# Tuning a nanobody against structural protein P5

Target, structural protein P5 from Gammaproteobacteria (possibly a single domain): MLHKAKQYTNLPRGIRNNNPLNIRENAGTDYQWEGERIKDDDPEFEEFTNPVYGIRAGARVLASYRRRGVVTLGDIIATWAPPTENDTESYINGVAQATGLQPYNTVEPNHYPALIAAMIRHENGIQPYSMELIRTGVALA

Starting nanobody (VHH): QLQLVESGGGLVQAGGSMRLSCAASRNIDNYTVGWHRQAPGKQRELVAKIYGSYTEYADSVKGRFTISRDNTKNTVYLQMNSLKVEDTAVYYCAAYEPRQPGEYWGQGTQVTVSS

Here is the predicted structure of the unmutated complex.
């Protein structure tokens, strides 16, 4: 018989925080994301009450990238996770493979759900959310 | 509120050197910091950027410009060597925190390279 509680004790930090895109605490401003937890048990990374808000936060970052001209898959990921040599390149390649986009392709907003799903898998090793949840988070952005 | 203040610009002869500074009002360890420039009648362009030890340069300045940071002073530098008249521009410092929606800009400092 499978014990569900034991499976959850090893969940990645981003999944436990409902912050699957690993958005850090905003040290540069007092900006507060919608859906943040009142208790701050993680001083380094944001914590959300529901993963839909963590996904929304990621989508708002992607939208801000688009407004300032960061629009190709490669440029988005390099901005999101600035290079150390092999980590960013591996991230770009993994997301490109999962989305079917090339690094030089422009990512349109209708690609954001698939892009975010691929980024969640890269960040956490798993992508545990339904695409309906991901699309909902993107739509709330 | 992160504030950025550029300094070090001025007039310099072609072939000369100049060092720009970008002083931040608070810690910038987790920021990508870039130098941009805008020449009269031209679009603003990225010149160099730094995140941690990672740097990138525009092709037009490779080998002549070096970006560096001193985190104890919350300051990023642009060392400009072998300056050319076409390097004449207003130079802006900009900072972005990865995975955050905002960006911060300084007021700019004029660099004029005379022949």
């Amino acid at each position: 018989m499978l014990h569900k509680a034991k499976q959850y004790t090893n969940l990645p930090r981003g999944i436990r925080n409902n912050n699957p895109l690993n958005i850090r605490e905003n040290a540069g401003t007092d900006y507060q994301w919608e859906g943040e937890r009142i208790k701050d048990d993680d001083p380094e990374f944001e914590e959300f009450t529901n993963p839909v808000y963590g996904i929304r936060a990621g989508a708002r970052v992607l939208a801000s990238y688009r407004r300032r001209g960061v629009v190709t898959l490669g440029d988005i990921i390099a901005t999101w996770a600035p290079p150390t040599e092999n980590d960013t390149e591996s991230y770009i390649n993994g997301v490109a493979q999962a989305t079917g986009l090339q690094p030089y392709n422009t990512v349109e907003p209708n690609h954001y759900p698939a892009l975010i799903a691929a980024m969640i898998r890269h960040e956490n090793g798993i992508q545990p959310y339904s695409m309906e949840l991901i699309r909902t988070g993107v739509a709330l952005a | 509120q992160l504030q950025l203040v550029e300094s070090g610009g001025g007039l310099v002869q072609a072939g000369g050197s100049m060092r720009l500074s970008c002083a931040a009002s608070r810690n910038i360890d987790n920021y990508t910091v870039g130098w941009h420039r805008q020449a009269p009648g031209k679009q603003r362009e990225l010149v160099a950027k730094i995140y941690g030890s990672y740097t990138e340069y525009a092709d037009s300045v490779k080998g002549r410009f070096t970006i560096s940071r001193d985190n104890t002073k919350n300051t990023v530098y642009l060392q400009m060597n072998s300056l050319k008249v076409e390097d004449t521009a207003v130079y802006y410092c900009a900072a972005y925190e990865p995975r955050q929606p905002g960006e911060y800009w300084g007021q700019g400092t004029q660099v004029t390279v005379s022949s």

The target site combines helices, carrying residues such as Tyr65, Arg68, Asp75, Trp80 and Glu123, with loops around Leu21–Trp33 and Ala81–Asn86. Every structure and binding outcome here comes from computation, not from experiment.

Each step modifies the baseline, the best nanobody so far. Residues are the nanobody's unless assigned to the target, and numbering runs sequentially along each chain instead of following an antibody scheme.

## Step 1

Q: What does p.Tyr31Val/p.Tyr51Ala do?

A: It is predicted to bind worse. In CDR1, Val31 lacks the hydroxyl to keep tyrosine's hydrogen bond to the target's Gly28 backbone. The pose shifts, and CDR2 position 51 moves from target Pro82 to Ala78. A new salt bridge between Lys49 and target Asp75 apparently cannot compensate.

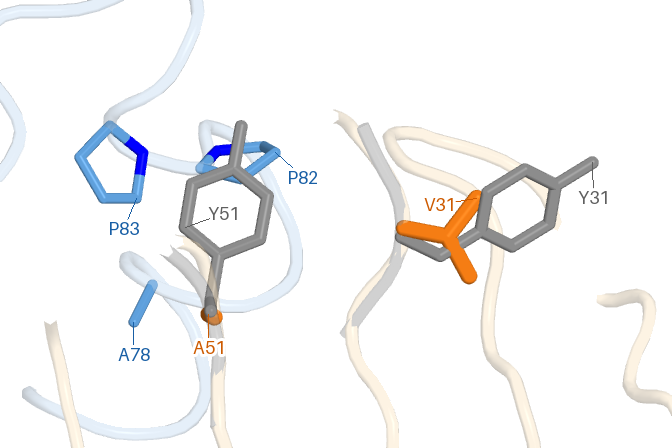
Substitutions p.Tyr31Val/p.Tyr51Ala near target Ala78, Pro82 and Pro83, with old side chains gray, new ones orange and target residues blue. Each close-up shows one of several predicted models, with close polar atoms joined by dashes; the text goes by what most predictions agree on, which may be fewer bonds.

## Step 2

Q: How does p.Tyr51Phe/p.Tyr96Asp/p.Glu97Leu/p.Gln100Ser fare?

A: It is predicted to be neutral, so the baseline stays. Phe51 still rests on target Pro82. In CDR3, Asp96 replaces packing with a salt bridge to target Arg68, and Leu97 meets target Arg24. Ser100 loses glutamine's hydrogen bonds to the target's Arg24 backbone and Asn26. Gains and losses may cancel.

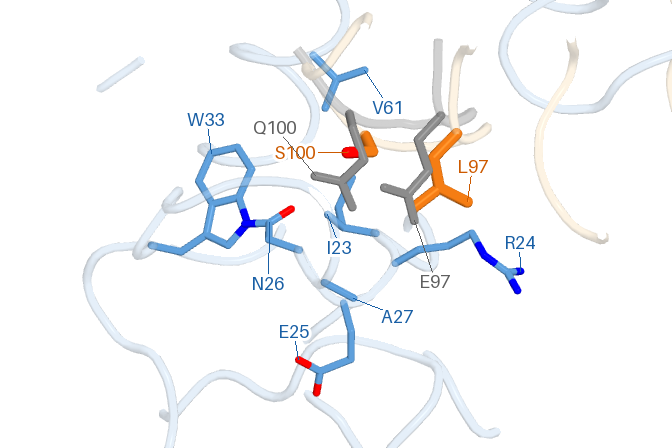
Substitutions p.Glu97Leu/p.Gln100Ser near target Arg24 and Asn26.

## Step 3

Q: What follows from p.Tyr96Ala/p.Arg99Gly?

A: The pair is predicted to be strongly deleterious, and no reliable pose emerges. Tyr96 normally lies against target Arg68. Arg99 pairs with target Glu123, packs against target Trp80 and hydrogen-bonds to the target's Leu21 and Trp80 backbones. Losing that network is a plausible cause, though neither substitution is isolated.

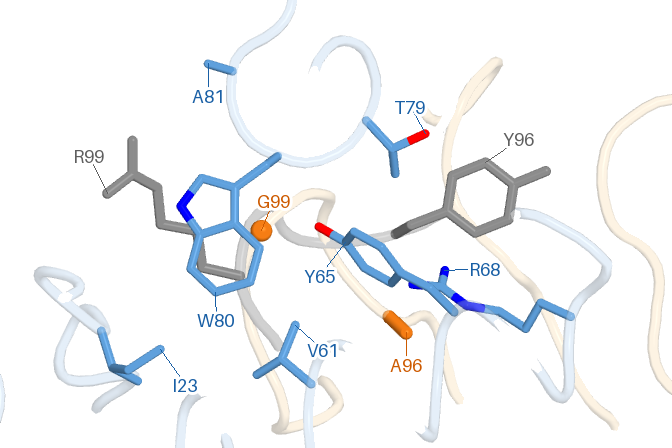
Substitutions p.Tyr96Ala/p.Arg99Gly near target Tyr65, Arg68 and Trp80.

## Step 4

Q: What is the effect of p.Gly52Ser/p.Tyr54Arg/p.Glu56Lys/p.Tyr96Asn?

A: It is predicted to bind better and becomes the baseline. In a shifted pose, Arg54 and Lys56 form salt bridges with target Asp75, and Tyr51 leaves target Pro82 to hydrogen-bond to the same aspartate. Arg54 also bonds to the target's Gly74 backbone.

Where glycine has no steady contact, Ser52 bonds to the target's Ala78 backbone and takes over Tyr54's packing against target Pro83. Asn96 stays against target Arg68. A more positive CDR2 probably suits the acidic patch, but the substitutions share the credit.

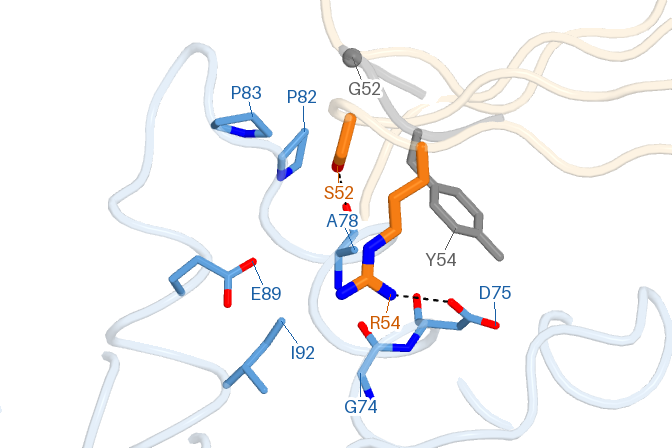
Substitutions p.Gly52Ser/p.Tyr54Arg near target Gly74, Asp75, Ala78 and Pro83.

## Step 5

Q: How does p.Asn30Tyr/p.Thr32Ala/p.Gln100Leu/p.Glu103Arg compare?

A: It underperforms badly in silico and cannot be placed with confidence. In the baseline, Asn30 touches target Pro82, Thr32 grazes target Thr79, and Gln100 bonds to the target's Arg24 backbone. Glu103 lies against target Arg68, so reversing its charge may cause repulsion.

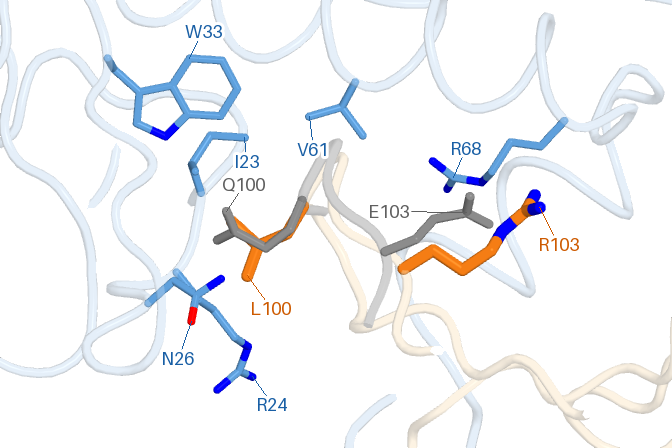
Substitutions p.Gln100Leu/p.Glu103Arg near target Arg24, Asn26 and Arg68.

## Step 6

Q: What happens with p.Tyr51His/p.Pro98Phe?

A: Predicted binding is far worse, with no dependable pose. Histidine may not reach target Asp75 as Tyr51 does, while replacing Pro98, which sits on target Pro82, could disturb the shape of CDR3.

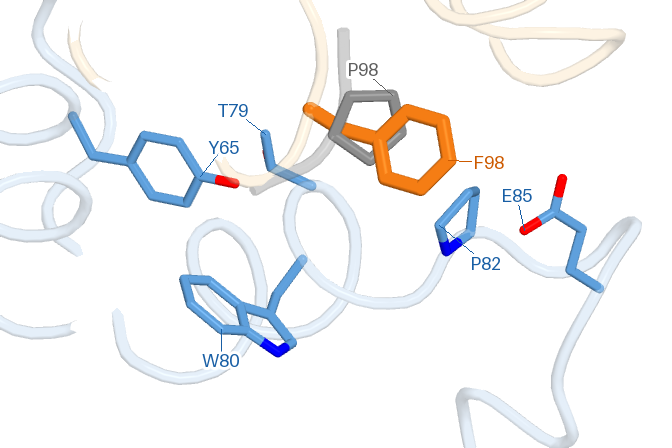
Substitution p.Pro98Phe near target Trp80 and Pro82.

## Step 7

Q: What does p.Gly102Phe/p.Tyr104Leu change?

A: The pair is predicted to be beneficial and is carried forward. Gly102 only brushes target Arg68, whereas Phe102 packs against target Asn26 and Tyr31. The Pro101 backbone gains a hydrogen bond to target Ser64. These gains seem to outweigh losing Tyr104's contact with target Thr29.

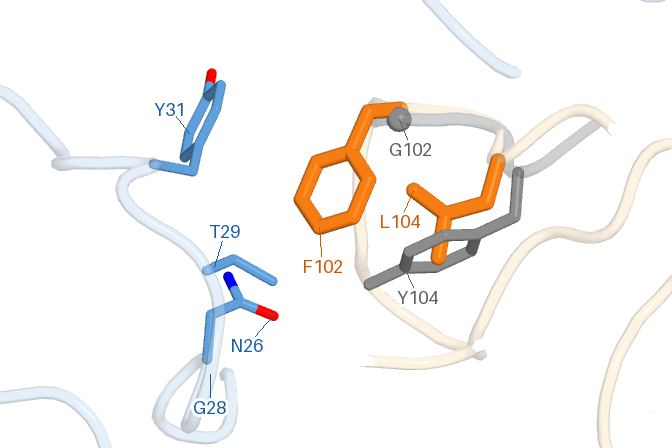
Substitutions p.Gly102Phe/p.Tyr104Leu near target Asn26, Thr29 and Tyr31.

## Step 8

Q: Where does p.Asn30Ser/p.Gln100Trp lead?

A: It outperforms the baseline in silico and replaces it. Position 100 exchanges hydrogen bonds to target Arg24 and Asn26 for packing across target Asn26, Thr29, Tyr31 and Trp33. The broad indole ring plausibly suits this partly aromatic loop. Meanwhile, Ser30 largely releases target Pro82, and Phe102 loses target Asn26.

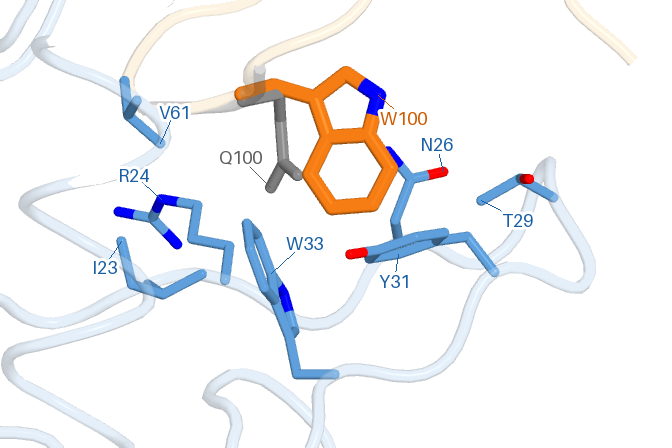
Substitution p.Gln100Trp near target Asn26, Thr29, Tyr31 and Trp33.

## Step 9

Q: What comes of p.Ser30Asn/p.Arg54Tyr/p.Asn96Glu/p.Trp100Leu?

A: It is predicted to bind far worse. The pose shifts, positions 51 and 54 lose target Asp75, and Leu100 retains only target Asn26 from tryptophan's contacts. Asn30 finds no steady partner. Glu96 gains a salt bridge to target Arg68, apparently too little to offset the losses.

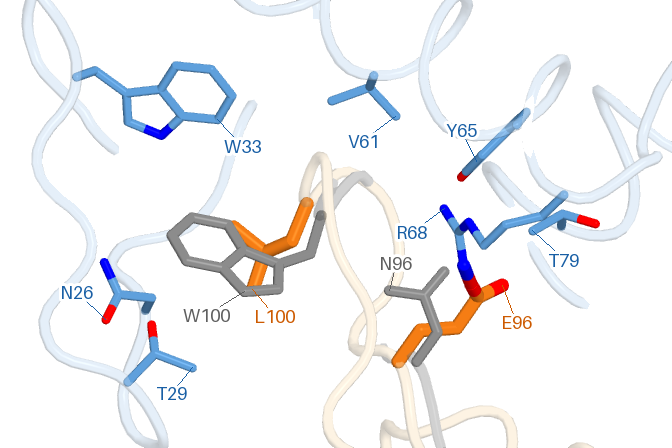
Substitutions p.Asn96Glu/p.Trp100Leu near target Asn26, Trp33 and Arg68.

## Step 10

Q: How does p.Ser30Gly/p.Thr32Trp perform?

A: It underperforms heavily in silico. Both CDR1 positions only skim the target in the baseline. Trp32 now reaches target Val70, but Tyr51 loses target Asp75 and Ser52 loses target Pro83, suggesting that the added bulk unseats CDR2.

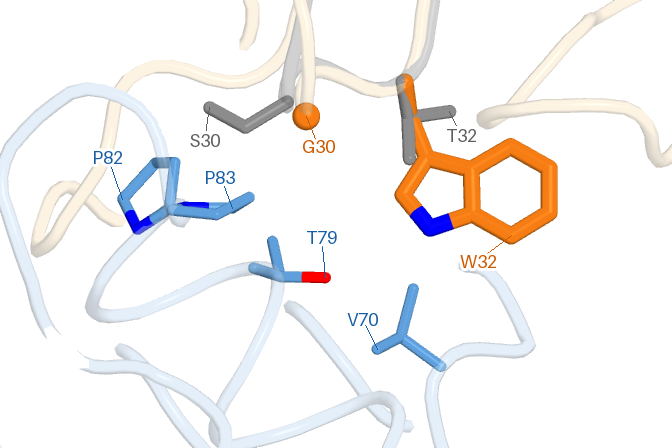
Substitutions p.Ser30Gly/p.Thr32Trp near target Val70, Thr79 and Pro82.

## Step 11

Q: What about p.Asp29Asn/p.Tyr51Phe/p.Arg54Lys/p.Glu97Arg?

A: The set is predicted to be deleterious. Phe51 cannot hydrogen-bond to target Asp75, a bond not yet present in step 2. Lys54 keeps the salt bridge but loses target Gly74 and Ala78. Arg97 still bonds to target Asn26, yet brings like charge near target Arg24. Position 29 remains peripheral.

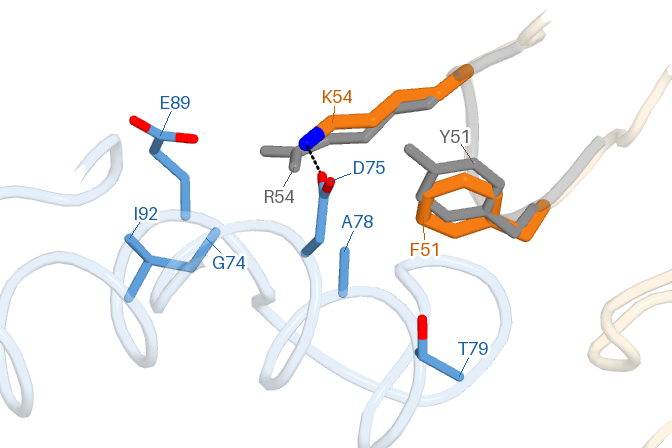
Substitutions p.Tyr51Phe/p.Arg54Lys near target Gly74, Asp75 and Ala78.

## Step 12

Q: What results from p.Glu97Asp/p.Glu103Asp?

A: Predicted binding falls sharply, and the pose is uncertain. Glu97 normally hydrogen-bonds to target Asn26, and Glu103 forms a salt bridge with target Arg68. Aspartate keeps the charge but is one methylene shorter, so reach may matter at either position or both.

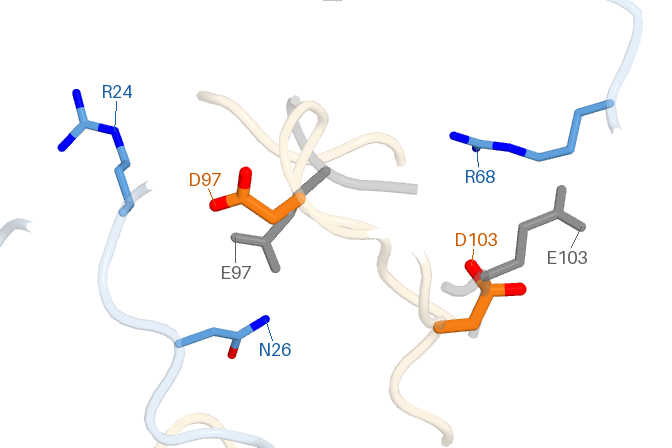
Substitutions p.Glu97Asp/p.Glu103Asp near target Arg24, Asn26 and Arg68.

## Step 13

Q: How does the nanobody respond to p.Asp29Thr/p.Ser30Ala/p.Arg99Gly/p.Phe102Tyr?

A: It is predicted to bind much worse, without a trustworthy pose. In the baseline, positions 29 and 30 hardly touch the target, and Phe102 rests on target Tyr31. As in step 3, losing Arg99's network around target Trp80 and Glu123 is the leading suspect.

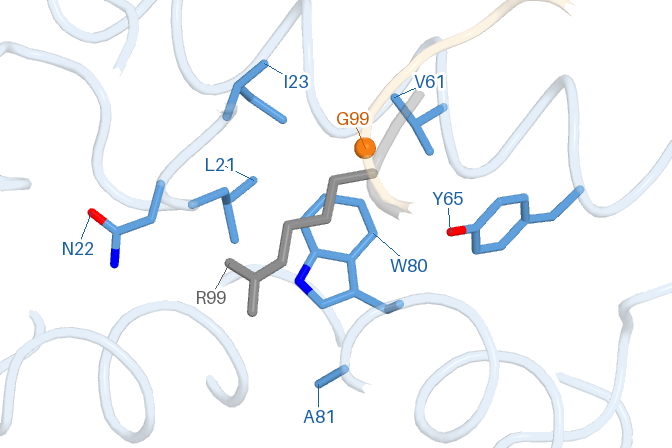
Substitution p.Arg99Gly, overlaid on the baseline pose, near target Leu21, Tyr65 and Trp80.

## Step 14

Q: What does p.Ser30Leu/p.Asn96Tyr bring?

A: The pair is predicted to be highly deleterious. Leu30 gains packing against target Pro82 and Glu85. Tyr96 packs against target Arg68 instead of hydrogen-bonding to it, and bonds to target Ser64. However, CDR2 loses contacts with target Gly74, Asp75 and Pro83, which may cost more than these additions return.

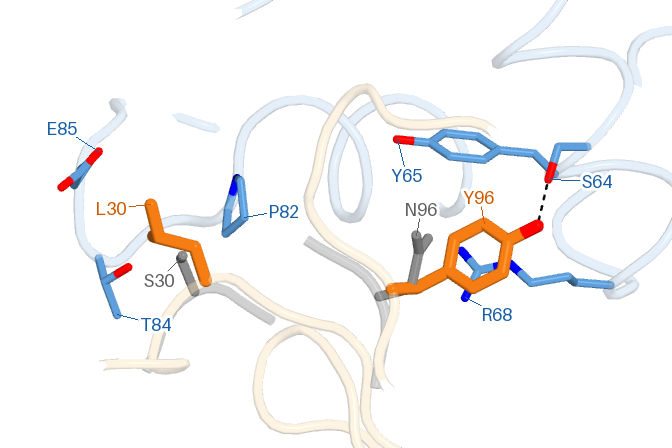
Substitutions p.Ser30Leu/p.Asn96Tyr near target Ser64, Arg68, Pro82 and Glu85.

## Step 15

Q: How does p.Asp29Gln/p.Tyr51Thr/p.Pro98Val/p.Glu103Gln turn out?

A: In silico, it underperforms by a wide margin. Gln29 stays peripheral and Val98 keeps target Pro82, but Thr51 loses target Asp75 and uncharged Gln103 gives up the salt bridge to target Arg68. Ser52 and Arg54 also shed contacts, so the damage may span both loops.

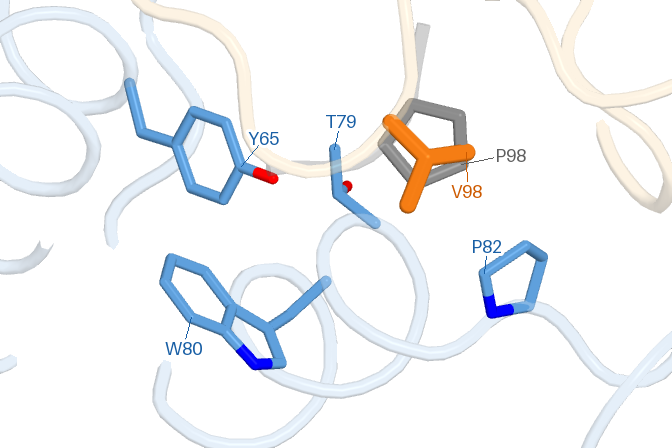
Substitution p.Pro98Val near target Trp80 and Pro82.

## Step 16

Q: What is the outcome of p.Tyr51Asn/p.Pro101Phe?

A: Much weaker binding is predicted. Asn51 bonds to the target's Ala78 backbone instead of its Asp75. Phe101 keeps target Trp33 but trades target Val61 for Tyr31. Phe102 loses that same tyrosine, so the neighboring rings may compete.

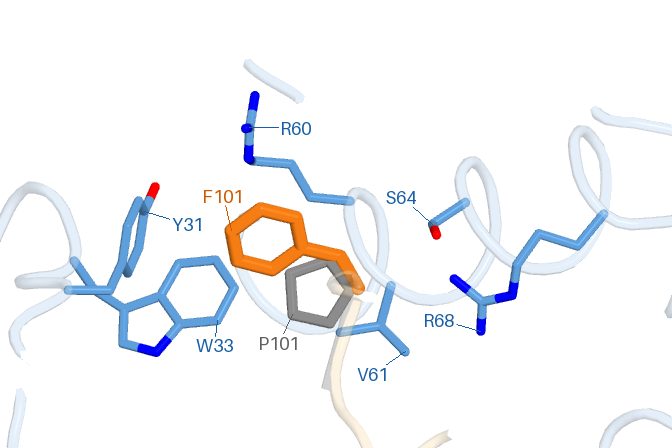
Substitution p.Pro101Phe near target Tyr31, Trp33 and Val61.

## Step 17

Q: How does p.Pro101Met/p.Phe102Met fare?

A: It is predicted to be strongly deleterious. Met101 extends proline's packing to target Tyr31 and Arg60, but loses the backbone hydrogen bond to target Arg68. Met102 makes no lasting contact, and Glu103's salt bridge disappears. Flexible methionines may hold the loop less well than proline and an aromatic ring.

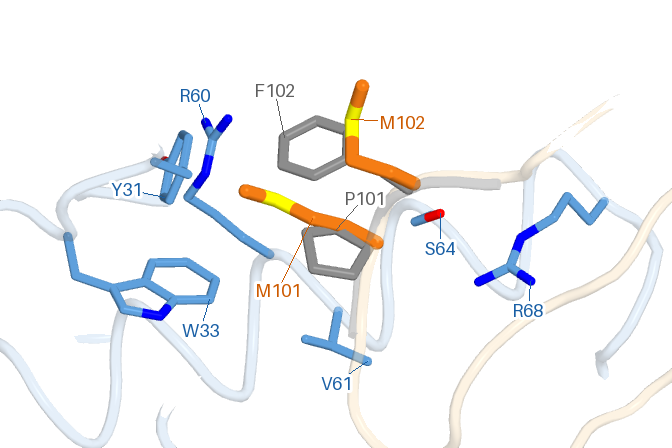
Substitutions p.Pro101Met/p.Phe102Met near target Tyr31, Trp33, Arg60 and Arg68.

## What the target wants

The best design combines steps 4, 7 and 8: QLQLVESGGGLVQAGGSMRLSCAASRNIDSYTVGWHRQAPGKQRELVAKIYSSRTKYADSVKGRFTISRDNTKNTVYLQMNSLKVEDTAVYYCAANEPRWPFELWGQGTQVTVSS

It is predicted to bind far better than the starting nanobody, with a confidently modelled interface.

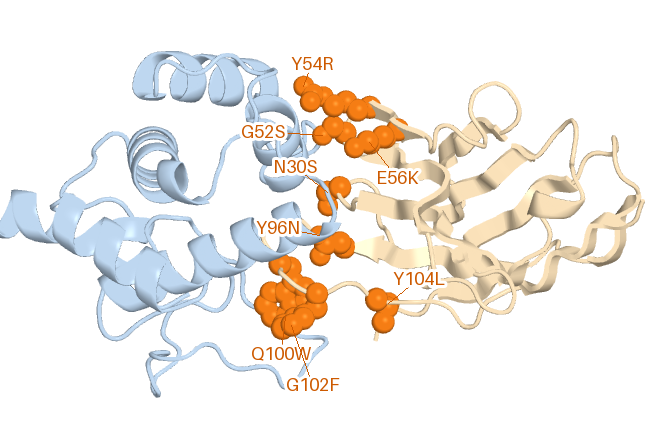
The final complex, with the target pale blue, the nanobody pale orange and changed side chains as orange spheres.

In CDR3, the predictions favor Arg99 reaching target Glu123 and nearby backbone groups, with prolines at 98 and 101. They favor aromatic rings at 100 and 102 against the target loop around Tyr31. Glutamates at 97 and 103 meet target Asn26 and Arg68 respectively, and a compact, polar Asn96 also bonds to that arginine.

In CDR2, they favor a tyrosine hydroxyl at 51 and arginine at 54 facing target Asp75, with a small hydrogen-bonding serine at 52. Lys56 is retained, although its salt bridge is absent from the final contacts.

They disfavor variants that remove Arg99, shorten both glutamates, drop the negative charge at 103, or add CDR1 bulk while loosening CDR2. Because every step combines substitutions, each single-position preference remains an inference.